# Minibinder substitutions against a Clostridiaceae helix-turn-helix protein

The target was a helix-turn-helix type 11 domain-containing protein from Clostridiaceae.

Target sequence: MSKIGISLKILNILLDENIHKTDEISEKVEIPKRIVRWYINGLLEAGMYIESFTGRYGGYVLKKEYCQNNVYKLLTSKSNIKNSAT

Starting binder sequence: SRKRKLKLLKEMGFSPEEQEILAEFSEETIEKMVRVYEKIRETYSERRAFTAAIAAAAILEGSEKAREILKRAANL

In silico complex, binder last:
């Protein structure tokens, strides 16, 4: 299974904006819990907004409104700021 | 149109199977995928840019439609 495929499976779980425990995600995508964290960090770097909760009962929740804001900022702002002087 | 969506997906480098699945996103969403892909690709790997583009599409589309599309794409 490709690394993109695992990222998309995790994203698909989080899109309902509910809290999902790390054990739940680990079982659903069939990877170890620490590897789930690695993929979550990849989604964060891809612009997703995911809150994490620590501990053995911890997990993740995606906040879609904040993800939308991040995507909008990516689409609109960086070129303007960089090149306004030139 | 579906022809334009497939062209954009092909130009981003998606496989034919991925193109067919991802074309279920709206044309407006796919145009934004291209922009996200290009911006992320300036700094990050192609794999990261694909992930960012698809994730952005899922966020911009409705959750129900996005979940269906992602489920199919993830199983390729």
């Amino acid at each position: 299974m490709s690394k993109i495929g695992i990222s998309l499976k995790i994203l698909n779980i989080l899109l309902d904006e509910n809290i999902h425990k790390t054990d739940e995600i680990s079982e659903k995508v069939e990877i170890p819990k620490r590897i789930v964290r690695w993929y979550i960090n990849g989604l964060l770097e891809a612009g997703m907004y995911i809150e994490s909760f620590t501990g053995r009962y911890g997990g993740y929740v995606l906040k879609k409104e904040y993800c939308q804001n991040n995507v909008y900022k990516l689409l609109t702002s960086k070129s303007n700021i960089k090149n306004s002087a030139t | 149109s579906r022809k334009r969506k497939l062209k954009l997906l092909k130009e981003m480098g998606f496989s034919p199977e991925e193109q067919e699945i991802l074309a279920e996103f709206s044309e407006e969403t796919i145009e934004k995928m291209v922009r996200v892909y290009e911006k992320i690709r300036e700094t990050y790997s192609e794999r990261r840019a694909f992930t960012a583009a698809i994730a952005a599409a899922a966020i911009l589309e409705g959750s129900e439609k996005a979940r269906e599309i992602l489920k199919r794409a993830a199983n390729l």

All structures here were predicted, and every binding outcome was computed from them rather than measured.

## Binder helix 4 and its neighbours

The likely effect of arginine 48 to tyrosine with alanine 56 to leucine was much weaker binding than in the starting design, the initial reference. Binder Arg48 had formed a salt bridge with target Glu45, and binder Ala56 had rested against target Val71. The mutant could not be placed reliably on the target, so its contacts offered no explanation.

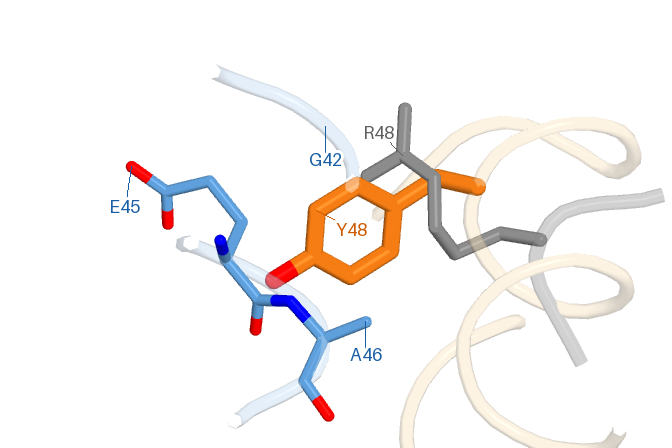
Arginine 48 to tyrosine, with the old side chain gray, the new one orange, and target Gly42, Glu45 and Ala46 blue. In every panel, a dashed line is a polar contact in that particular model; the text follows the consensus of the predictions, so the two can differ.

The predicted outcome of isoleucine 59 to lysine with alanine 74 to phenylalanine was a loss of target engagement. Binder Ile59 had touched target Met48, Lys64, Cys67 and Gln68, whereas lysine found no stable partner. In a different binding pose, binder Phe74 kept target Gly5 and Leu8 and exchanged Lys9 for Ile4. Either the new charge or the added bulk could have been responsible.

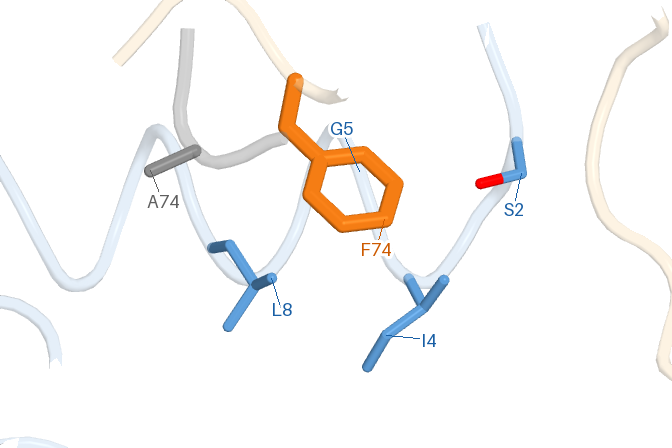
Alanine 74 to phenylalanine near target Ile4, Gly5 and Leu8, with the old binder overlaid on the new pose.

Predicted affinity for alanine 56 to leucine alone was severely compromised. Leucine still met target Val71, but binder Leu60, one helical turn away, lost its contact with that valine. The larger side chain probably wedged apart closely fitted helices, which could also account for much of the first mutant's loss.

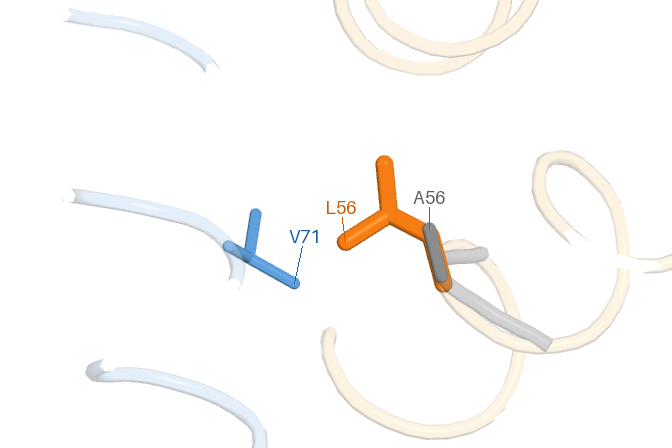
Alanine 56 to leucine beside target Val71.

The mutant combining arginine 35 to glutamate with alanine 52 to leucine was expected to be less able to bind. Binder Glu35 still touched target Leu75 but could not donate arginine's hydrogen bond to its backbone. Binder Leu52 kept alanine's partner, target Ala46, and binder Lys39 gained a hydrogen bond to the backbone of target Ser77. The cost could not be assigned to either substitution alone.

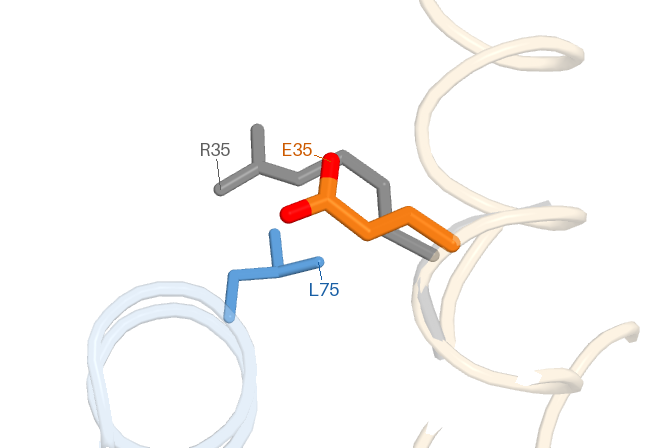
Arginine 35 to glutamate beside target Leu75.

The isoleucine 59 to leucine mutant came down to this: it was predicted to bind worse. Leucine kept the same target neighbours and added a backbone hydrogen bond to target Gln68, while binder Ala74 lost target Gly5. Isoleucine's branching may have fitted better, though the local contacts did not explain the loss.

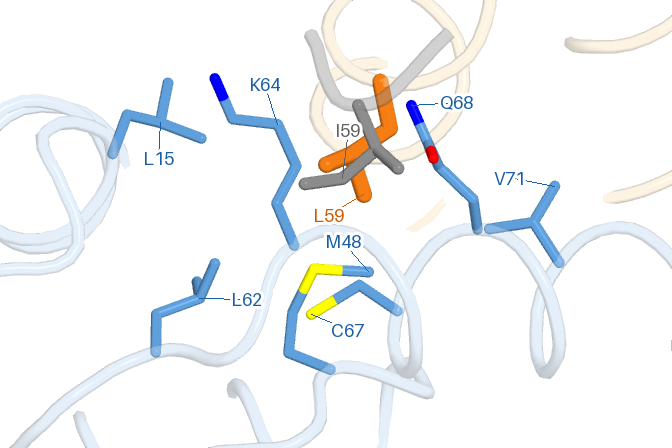
Isoleucine 59 to leucine among target Met48, Lys64, Cys67 and Gln68.

## Binder helix 3 against target Leu74 and Leu75

The likely effect of valine 36 to alanine was weaker modelled binding. Binder Val36 had nestled against target Leu74 and Leu75, which alanine hardly reached, and binder Arg35 lost its hydrogen bond to the Leu75 backbone. The shorter side chain probably left this hydrophobic patch poorly covered.

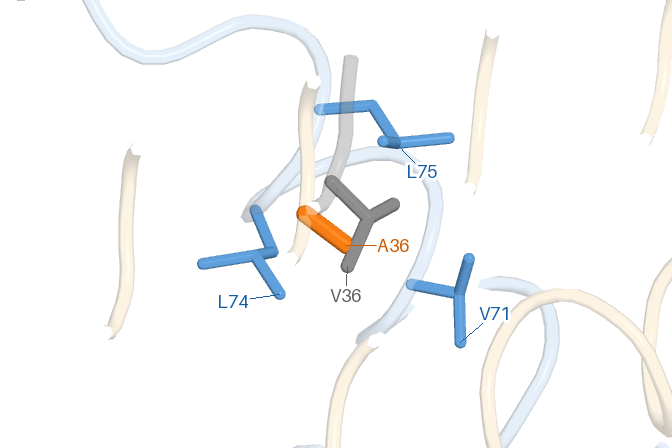
Valine 36 to alanine near target Val71, Leu74 and Leu75.

The computed outcome of valine 36 to leucine was a loss of engagement. Leucine reached both target leucines, and binder Lys39 gained hydrogen bonds to the nearby target backbone. However, binder Ile40 lost target Leu74, and binder Phe50 lost target Ile4. Together with the alanine result, this suggested a space sized for valine.

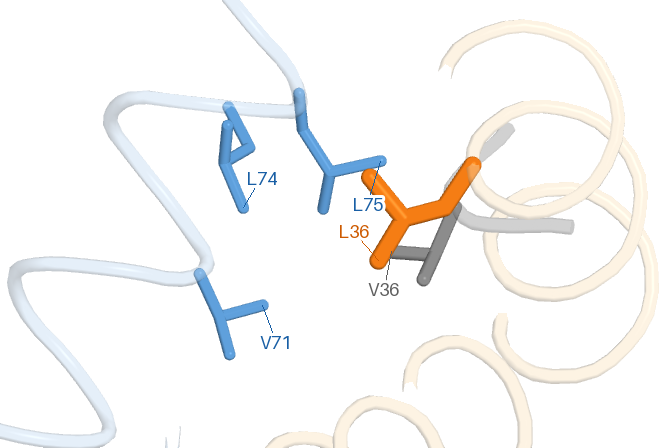
Valine 36 to leucine near target Val71, Leu74 and Leu75.

## Polar and nonpolar positions on binder helices 4 and 5

Predicted affinity for arginine 67 to alanine was essentially unaltered, and the reference stayed. Binder Arg67 had lain against target Asn12 and Leu15 and hydrogen-bonded to the Asn12 backbone. Alanine only grazed them, and binder contacts around target Lys3 and Ile4 rearranged. The arginine side chain appeared dispensable.

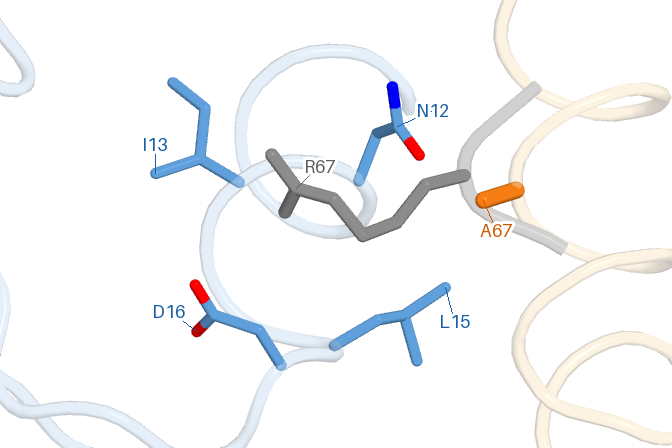
Arginine 67 to alanine near target Asn12, Leu15 and Asp16.

The arginine 48 to threonine mutant was expected to be better able to bind, and it became the reference. Threonine still touched target Glu45, although the salt bridge disappeared, as did the hydrogen bond from binder Arg35 to target Leu75. These contacts did not explain the gain. A compact side chain may have been easier to accommodate than a long, flexible one.

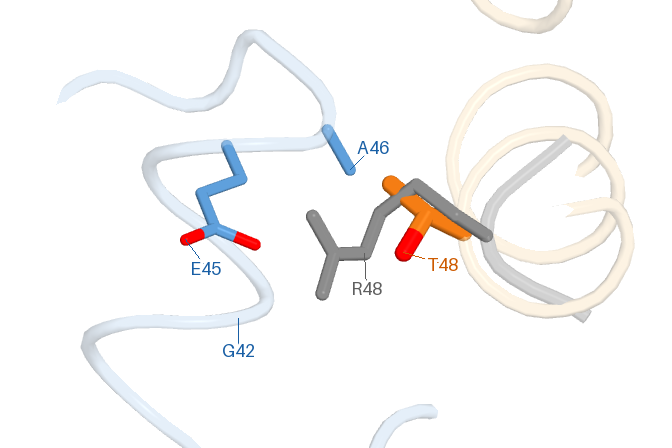
Arginine 48 to threonine near target Gly42, Glu45 and Ala46.

For threonine 51 to leucine, the upshot was better predicted binding, and this mutant, retaining Thr48, became the reference. Binder Thr51 had touched only target Ala46, while leucine also reached target Ser7, Leu8 and Leu43. The hydrogen bond from binder Arg35 returned. Leucine probably filled a largely hydrophobic hollow between two target helices.

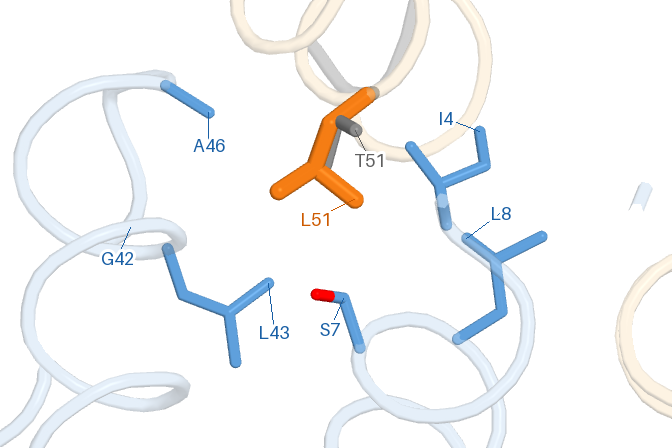
Threonine 51 to leucine among target Ser7, Leu8, Leu43 and Ala46.

The likely effect of isoleucine 54 to tyrosine with alanine 56 to leucine was far weaker modelled binding. Binder Tyr54 kept target Leu8 and exchanged Met1 for Ile4. Binder Leu56 touched target Val71 while binder Leu60 again lost it, and binder Arg35 and Lys39 lost hydrogen bonds to the target backbone. Since Leu56 had been very damaging alone, the tyrosine's own effect remained unknown.

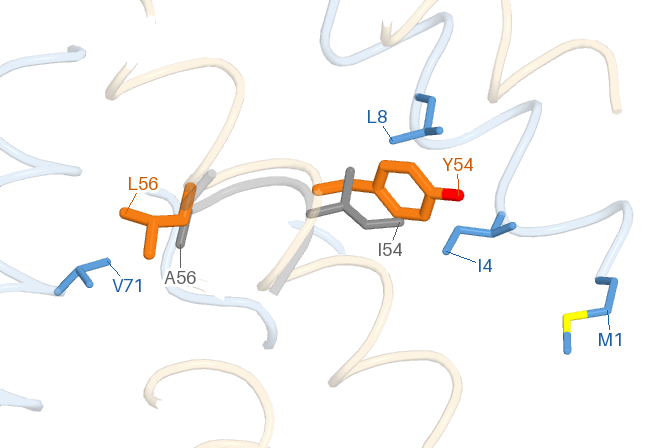
Isoleucine 54 to tyrosine and alanine 56 to leucine, with target Met1, Ile4, Leu8 and Val71.

The predicted outcome of leucine 51 to phenylalanine was a large loss of engagement. The ring kept target Ser7 and Leu43 but traded Leu8 and Ala46 for Ile10, Leu11 and Tyr39. The binder shifted, its Thr48 leaving target Glu45 and its Glu46 forming a salt bridge with target Lys3. Despite the new contacts, the ring was probably too bulky for the original fit.

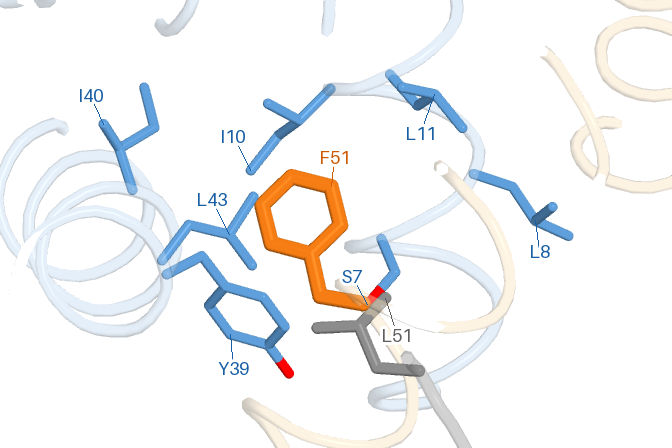
Leucine 51 to phenylalanine among target Ser7, Ile10, Leu11, Tyr39 and Leu43.

Computed affinity for glutamate 18 to aspartate with leucine 51 to serine was severely compromised. Binder Glu18 had touched target Met1, and binder Leu51 had bridged two target helices, but no dependable arrangement emerged for the mutant. A small polar serine plausibly left the hollow empty, though the aspartate could have contributed.

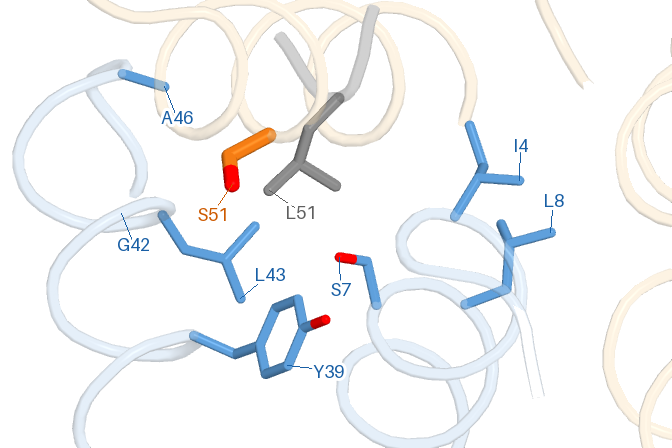
Leucine 51 to serine among target Ser7, Leu8, Leu43 and Ala46.

## Along the target's amino-terminal helix

The mutant combining glutamate 18 to glutamine with alanine 73 to leucine was expected to be better able to bind, and both substitutions entered the reference. Both old residues had touched target Met1. Binder Gln18 made no lasting target contact, whereas binder Leu73 reached target Leu8. That hydrophobic pairing was a plausible source of the gain, but neither substitution was tested alone. Binder Arg47 also came close to the like-charged target Lys3.

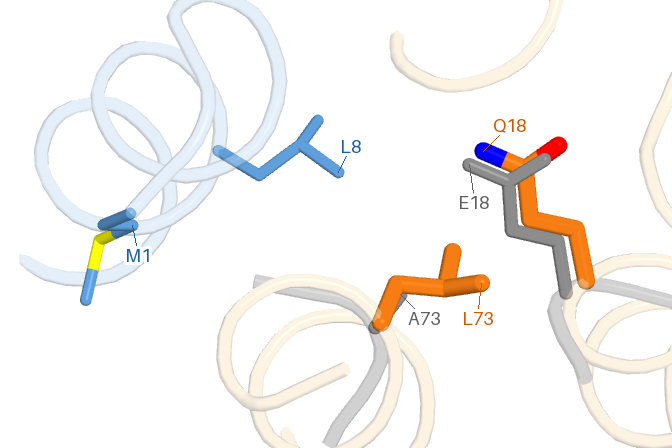
Alanine 73 to leucine and glutamate 18 to glutamine, with target Met1 and Leu8.

The leucine 70 to histidine mutant, put simply, was predicted to bind worse. Binder Leu70 had rested against target Leu11 and Asn12. Histidine instead touched target Leu8 and hydrogen-bonded to Asn12, while binder Arg67 lost its bond to the Asn12 backbone. The new polar contact apparently did not make up for leucine's hydrophobic fit.

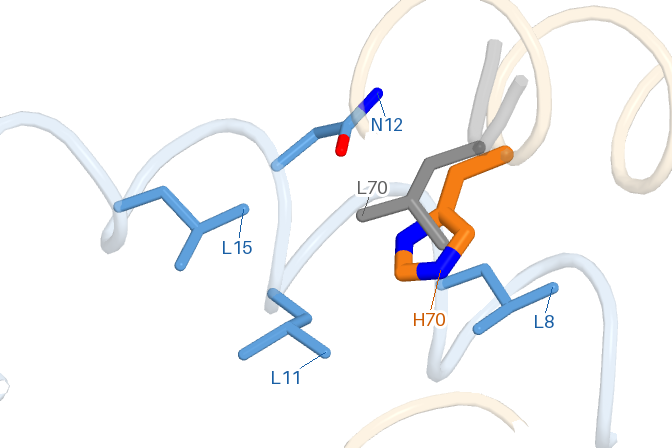
Leucine 70 to histidine near target Leu8, Leu11, Asn12 and Leu15.

The likely effect of arginine 67 to leucine was neither stronger nor weaker modelled binding, so it was not carried forward. Binder Leu67 kept the hydrogen bond from its own backbone to target Asn12, lost the one to the Asn12 backbone, and leaned on target Leu15. As with alanine, side-chain identity seemed to matter little here.

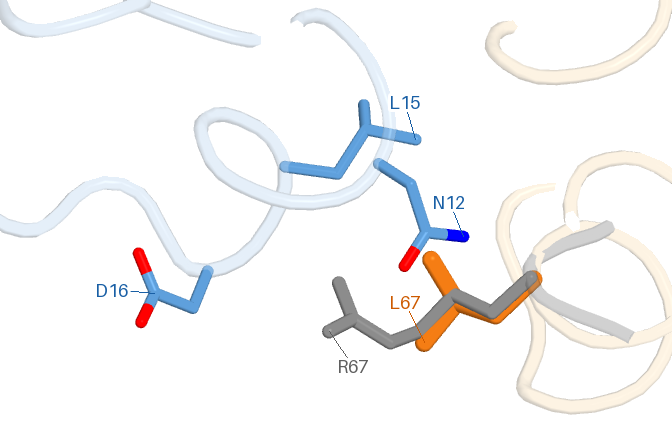
Arginine 67 to leucine near target Asn12, Leu15 and Asp16.

## The whole interface

The best design carried arginine 48 to threonine, threonine 51 to leucine, glutamate 18 to glutamine and alanine 73 to leucine. It was predicted to bind far better than the start, through a confidently modelled interface.

Final binder sequence: SRKRKLKLLKEMGFSPEQQEILAEFSEETIEKMVRVYEKIRETYSERTAFLAAIAAAAILEGSEKAREILKRLANL

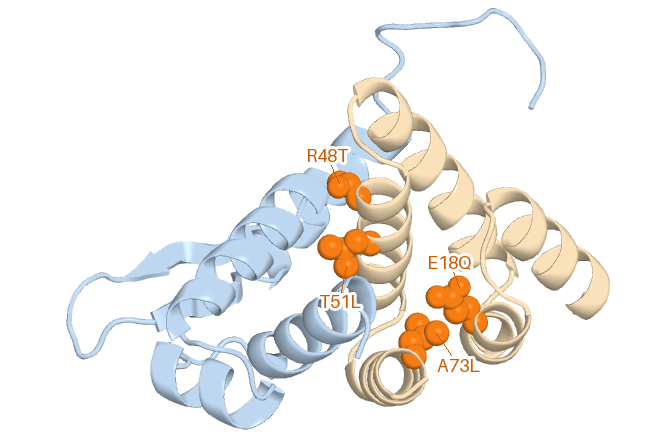
The final complex, with the target pale blue, the binder pale orange, and side chains differing from the start as orange spheres.

The predictions favored a hydrophobic binder face with closely matched side-chain sizes. On helix 4, that meant leucine at 51 against target Leu43 and Ala46, a small alanine at 56 allowing Leu60 to share target Val71, and isoleucine at 59 against target Met48. On the flanking helices, they favored valine at 36 against target Leu74 and Leu75, and leucine at 70 against target Leu11. Leucine at 73, against target Leu8, was favored together with glutamine at 18. Threonine outperformed a salt-bridging arginine at 48, and position 67 tolerated arginine, alanine or leucine.

The predictions argued most strongly against extra bulk at 56 and phenylalanine at 51. They also disfavored resizing Val36, leucine at 59 and histidine at 70, and new hydrogen bonds or salt bridges did not rescue mutants whose packing was disturbed.